Scientist: The target is an HMA domain-containing protein from Bacteroidota: MKRAKLLIVFLLVTIAFSSNAQSKKLVKESFKVWGKCDMCQERIEDFSYEIEGVKFCRWNISTKIFNVKYDPKKTSTEKIQKAIASIGHDTELYSAKEEDYNNLHFCCKYERKK

The starting design is a 70-residue minibinder: DFSLKRLFMYLVRELRKNPKNGNPKKIEEYIAELEKFDLPEDLKKMLKTVKDFDEEELDKFVDKFAEYLD

Where do they meet?

Colleague: The binder's first and fourth helices cover the target's aromatic Tyr49 and Phe56. Around these, the target offers acidic Glu42, Glu45 and Asp46 on a helix, and basic Lys28, Lys55, Arg58 and Lys69 on strands. All structures and binding effects here are computed, not measured.

Scientist: Each trial alters the best design so far, the template. What does F8W do?

Colleague: It is predicted to weaken binding. The binder's Phe8, in the first helix, rests against the target's Phe56. Tryptophan may be too bulky there, though the variant has no reliable pose to confirm that.

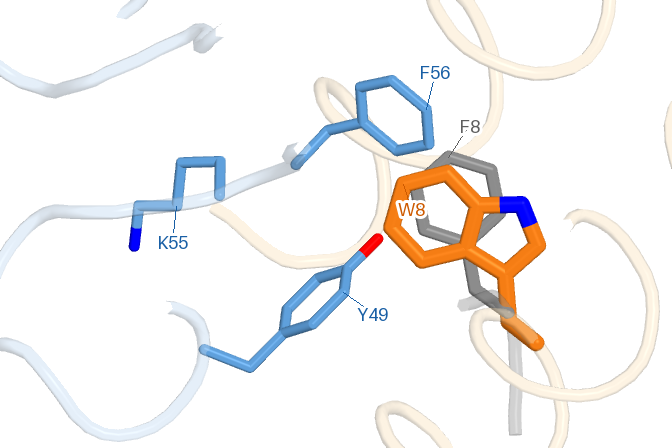
F8W near the target's Tyr49, Lys55 and Phe56, with the old side chain gray, the new one orange and target residues blue. In every panel, a dashed line is a polar contact in that particular model; the text goes by what most predictions agree on, which may be fewer bonds.

Scientist: And K5A?

Colleague: That ranks far lower. The binder's Lys5 lies against the target's Tyr49 and hydrogen-bonds to the backbone of Tyr49 and Val54. Alanine has neither the reach nor the amino group for this, which probably explains why the binder's placement becomes uncertain.

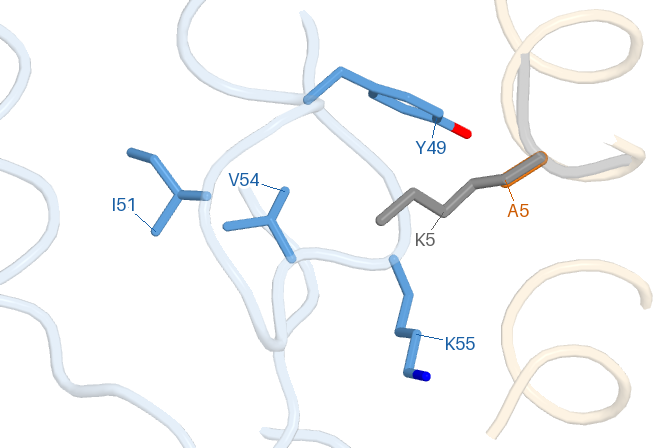
K5A beside the target's Tyr49 and Val54.

Scientist: What about K5I with F8V?

Colleague: The pair is predicted to weaken binding greatly, and no dependable pose emerges. Isoleucine cannot supply lysine's side-chain hydrogen bonds, and valine offers the target's Phe56 less surface than a ring does. Either loss could be responsible.

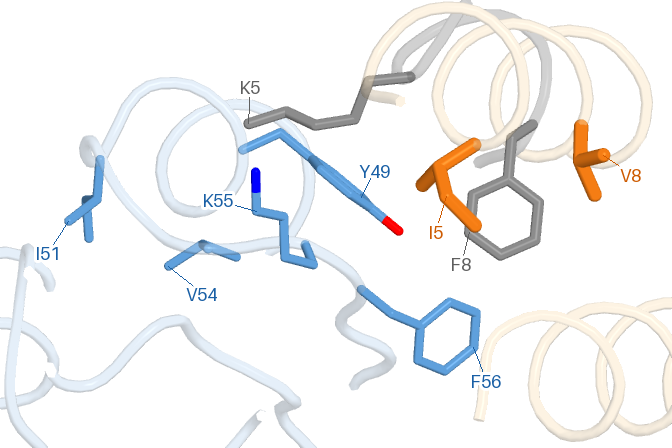
K5I and F8V with the target's Tyr49, Val54 and Phe56.

Scientist: How do F8M, E67L and L69A fare together?

Colleague: They rank lower. Methionine replaces the ring facing the target's Phe56. In the binder's fourth helix, Glu67 only grazes the target's Leu26, and Leu69 its Tyr49 and Lys55. The new contacts are uncertain, so I cannot separate the effects.

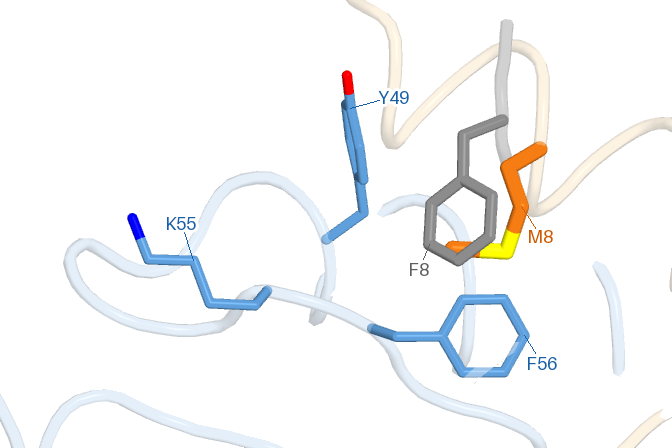
F8M near the target's Tyr49, Lys55 and Phe56.

Scientist: And K5F, F8W and R13N?

Colleague: This trial ranks far lower, without a trustworthy pose. The binder's Arg13 forms salt bridges with the target's Glu45 and Asp46, which short, neutral asparagine cannot replace. The binder also gives up its Lys5 amino group and gains bulk at position 8, so several causes are plausible.

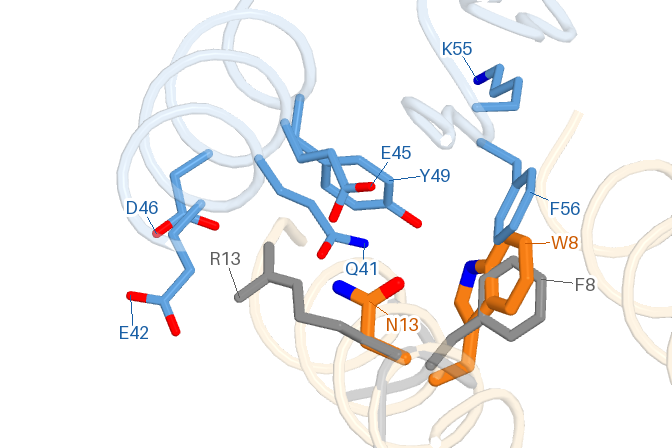
R13N and F8W with the target's Glu42, Glu45, Asp46 and Phe56.

Scientist: What happens with M9K, E55A and D70Q?

Colleague: Binding is predicted to weaken sharply. In the template, Met9 lies against the target's Glu45, Asp46 and Tyr49, while the binder's Glu55 has no steady partner. Its terminal Asp70 makes a salt bridge with the target's Lys24, which glutamine cannot keep. With the new pose unresolved, no single substitution can be blamed.

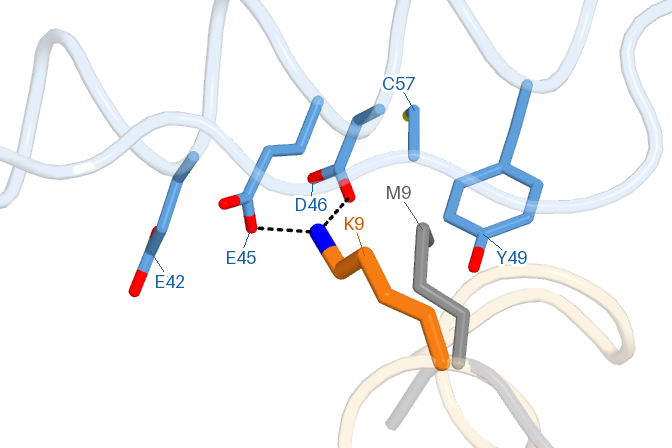
M9K among the target's Glu45, Asp46 and Tyr49.

Scientist: What about V12I, V62T and L69F?

Colleague: The combination ranks lower. The binder's Val12 and Val62 meet the target's Phe56 from different helices. Added bulk at 12 or 69, or a hydroxyl at 62, might disturb the fit, but the modelled complex is too uncertain to tell.

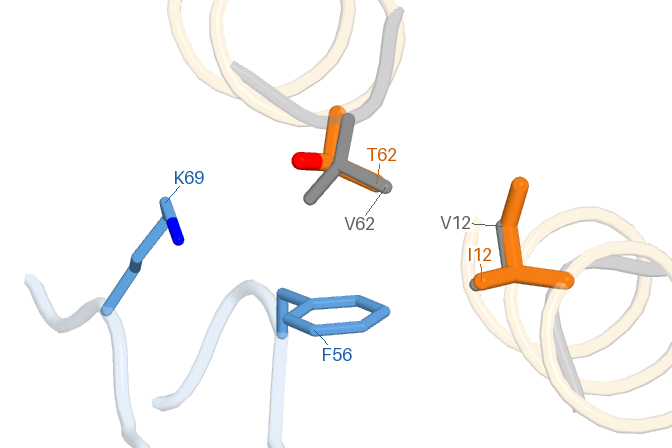
V62T and V12I with the target's Phe56 and Lys69.

Scientist: And V62T paired with D63N?

Colleague: It ranks far below the template, with no settled pose. The binder's Asp63 bridges the target's Lys28 and Lys69, and asparagine keeps its shape but loses its charge. That loss probably matters, although the more polar threonine beside the target's Phe56 may contribute.

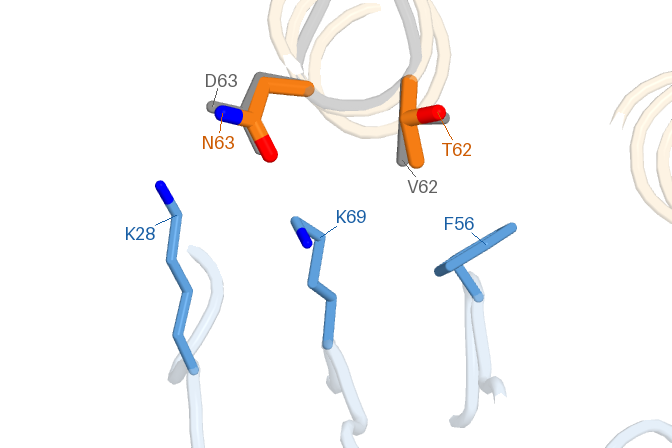
D63N and V62T with the target's Lys28, Phe56 and Lys69.

Scientist: What does L69A do alone?

Colleague: It is predicted to weaken binding, so the starting design remains the template. The binder's Leu69 only brushes the target's Tyr49 and Lys55, and the variant cannot be placed reliably. The contacts do not explain this result.

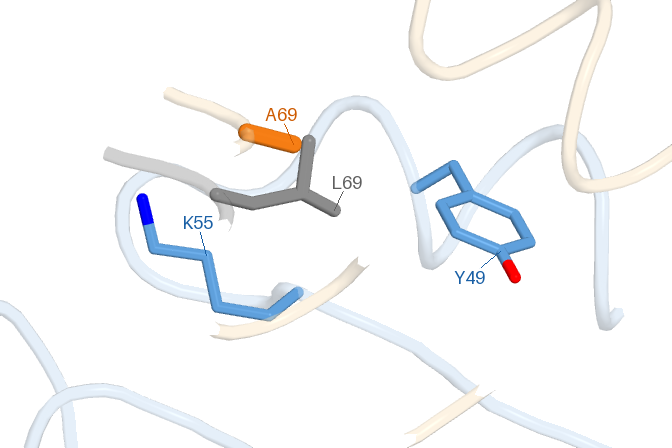
L69A near the target's Tyr49 and Lys55.

Scientist: How about R16Y with Y68H?

Colleague: This ranks far higher and becomes the template. The binder's Arg16 holds a positive charge close to the target's Arg58. Tyrosine keeps that contact without the charge and also reaches the target's Phe56. The binder's His68 lightly touches the target's Lys24, whereas Tyr68 has no steady contact, and its Leu69 gains a backbone hydrogen bond to that lysine. Less repulsion and more aromatic packing are likely reasons, but neither substitution is tested alone.

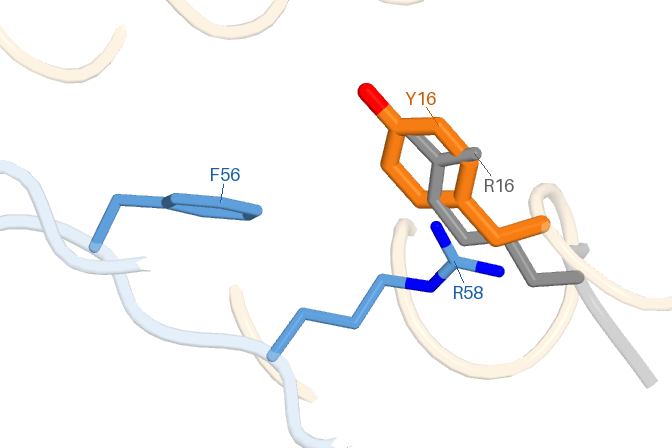
R16Y beside the target's Phe56 and Arg58.

Scientist: What comes of F8K and A66R?

Colleague: They are predicted to weaken binding greatly, leaving the pose in doubt. The binder's Phe8 contacts the target's Phe56, and its Ala66 skims the target's Leu26, Lys55 and Phe56. Long, positive side chains presumably suit this lysine-bordered hydrophobic patch poorly.

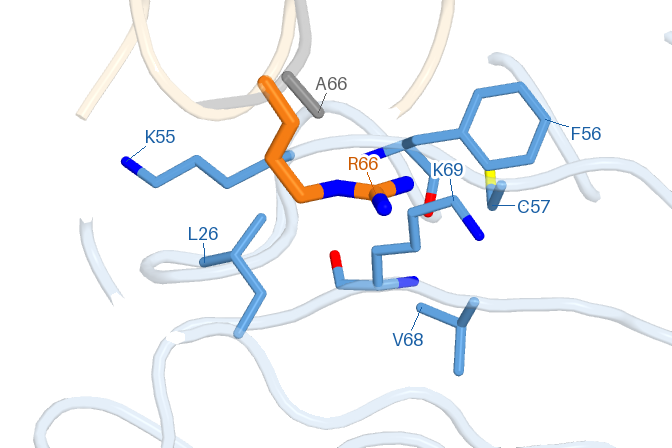
A66R near the target's Leu26, Lys55, Phe56 and Lys69.

Scientist: And M9K by itself?

Colleague: It ranks higher and is carried forward. Like methionine, lysine lies along the target's Tyr49, but it turns the contact with Asp46 into a salt bridge. That apparently outweighs losing the bridge between the binder's Arg6 and the target's Glu50. The earlier drop with M9K may therefore reflect its companion substitutions or the different template.

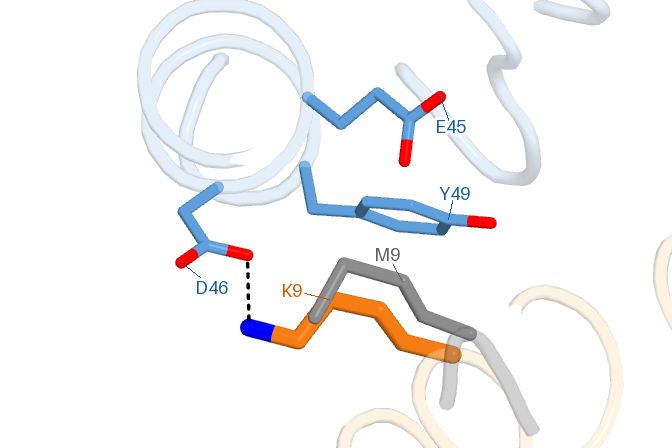
M9K with the target's Glu45, Asp46 and Tyr49.

Scientist: What about R13K, A66V and D70M?

Colleague: The trio ranks far lower and yields no reliable pose. Lysine keeps the charge of the binder's Arg13, but may not span the target's Glu45 and Asp46 as arginine's broad tip does. Valine could also crowd position 66, while the binder's Asp70 hardly touches the target in this template.

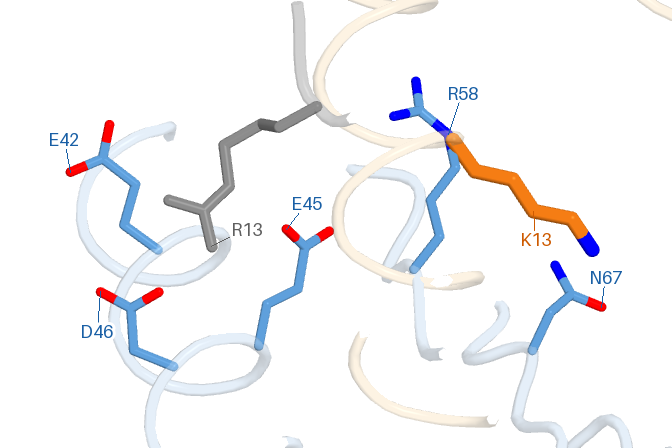
R13K near the target's Glu42, Glu45 and Asp46.

Scientist: And K9Q, R13K and D63T?

Colleague: Predicted binding is much weaker. Neutral residues at binder positions 9 and 63 forfeit the salt bridges to the target's Asp46, Lys28 and Lys69, and the arginine is replaced again. Disrupted charge pairing on both helices is the likely cause, though the new contacts are unresolved.

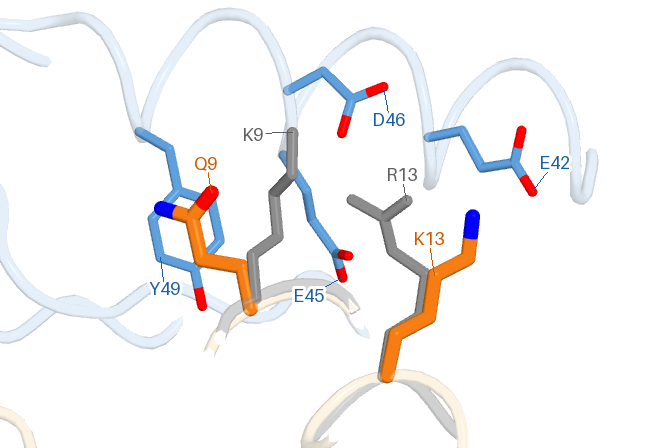
R13K and K9Q with the target's Glu45, Asp46 and Tyr49.

Scientist: How do D1P, L4E and V12T fare?

Colleague: They are predicted to strengthen binding, and all three enter the template. Binder positions 1 and 4 have no steady target contact before or after, and Thr12 sits against the target's Phe56 as the similarly shaped valine does. The contacts leave the gain unexplained.

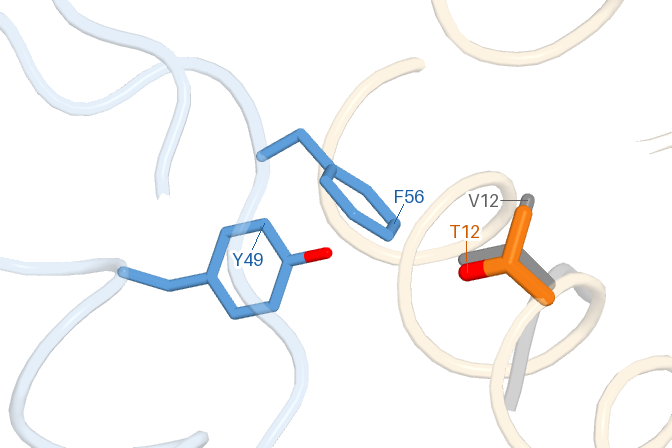
V12T beside the target's Tyr49 and Phe56.

Scientist: What about Y16D with A66Y?

Colleague: That ranks far lower, with no dependable pose. Aspartate removes the binder's ring from the target's Phe56 and Arg58, while tyrosine may not fit where alanine skims the target's Leu26, Lys55, Phe56 and Lys69. Either could account for the drop.

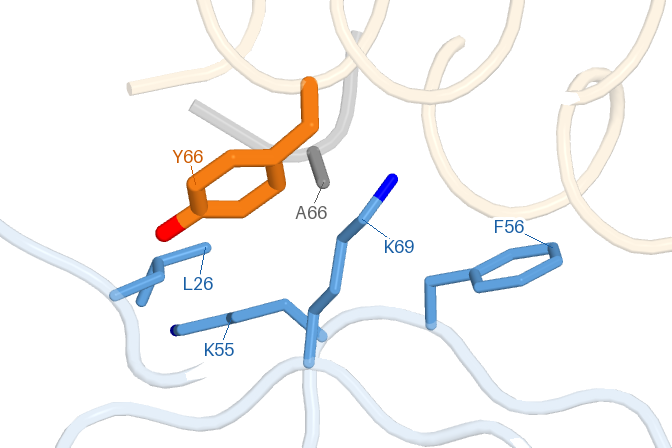
A66Y among the target's Leu26, Lys55, Phe56 and Lys69.

Scientist: Which design is best overall?

Colleague: The one carrying D1P, L4E, M9K, V12T, R16Y and Y68H. It ranks far higher than the start and has a confidently predicted interface: PFSEKRLFKYLTRELYKNPKNGNPKKIEEYIAELEKFDLPEDLKKMLKTVKDFDEEELDKFVDKFAEHLD

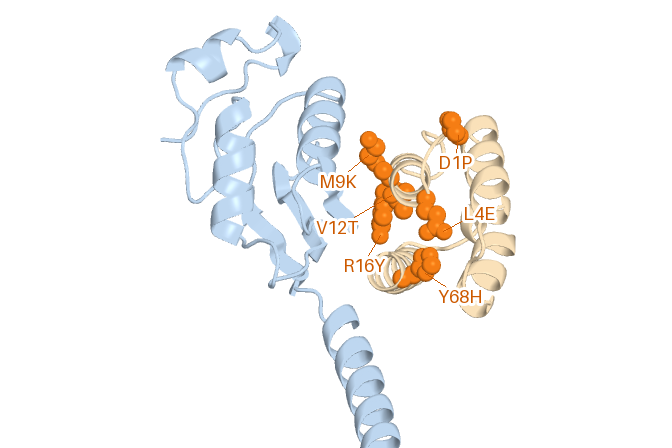
The whole final complex, with the target pale blue, the binder pale orange and side chains that differ from the start as orange spheres.

Scientist: So what does this target want from a binder?

Colleague: The predictions favor surrounding the target's Phe56 with aromatic rings at binder positions 8 and 16 and compact side chains at 12 and 62, here threonine and valine. Around that core, they favor matched charges: the binder's Lys9 and Arg13 facing the acidic helix, and its Asp63 facing the target's Lys28 and Lys69. They also favor keeping the binder's Lys5, which hydrogen-bonds to the target backbone, and its Leu69, despite that residue's light contact.

They argue against alanine at binder positions 5 and 69 and tryptophan at 8. Less certainly, since the evidence comes from combined substitutions, they argue against a positive charge at 16, replacing Arg13, neutralizing Asp63 or enlarging Ala66.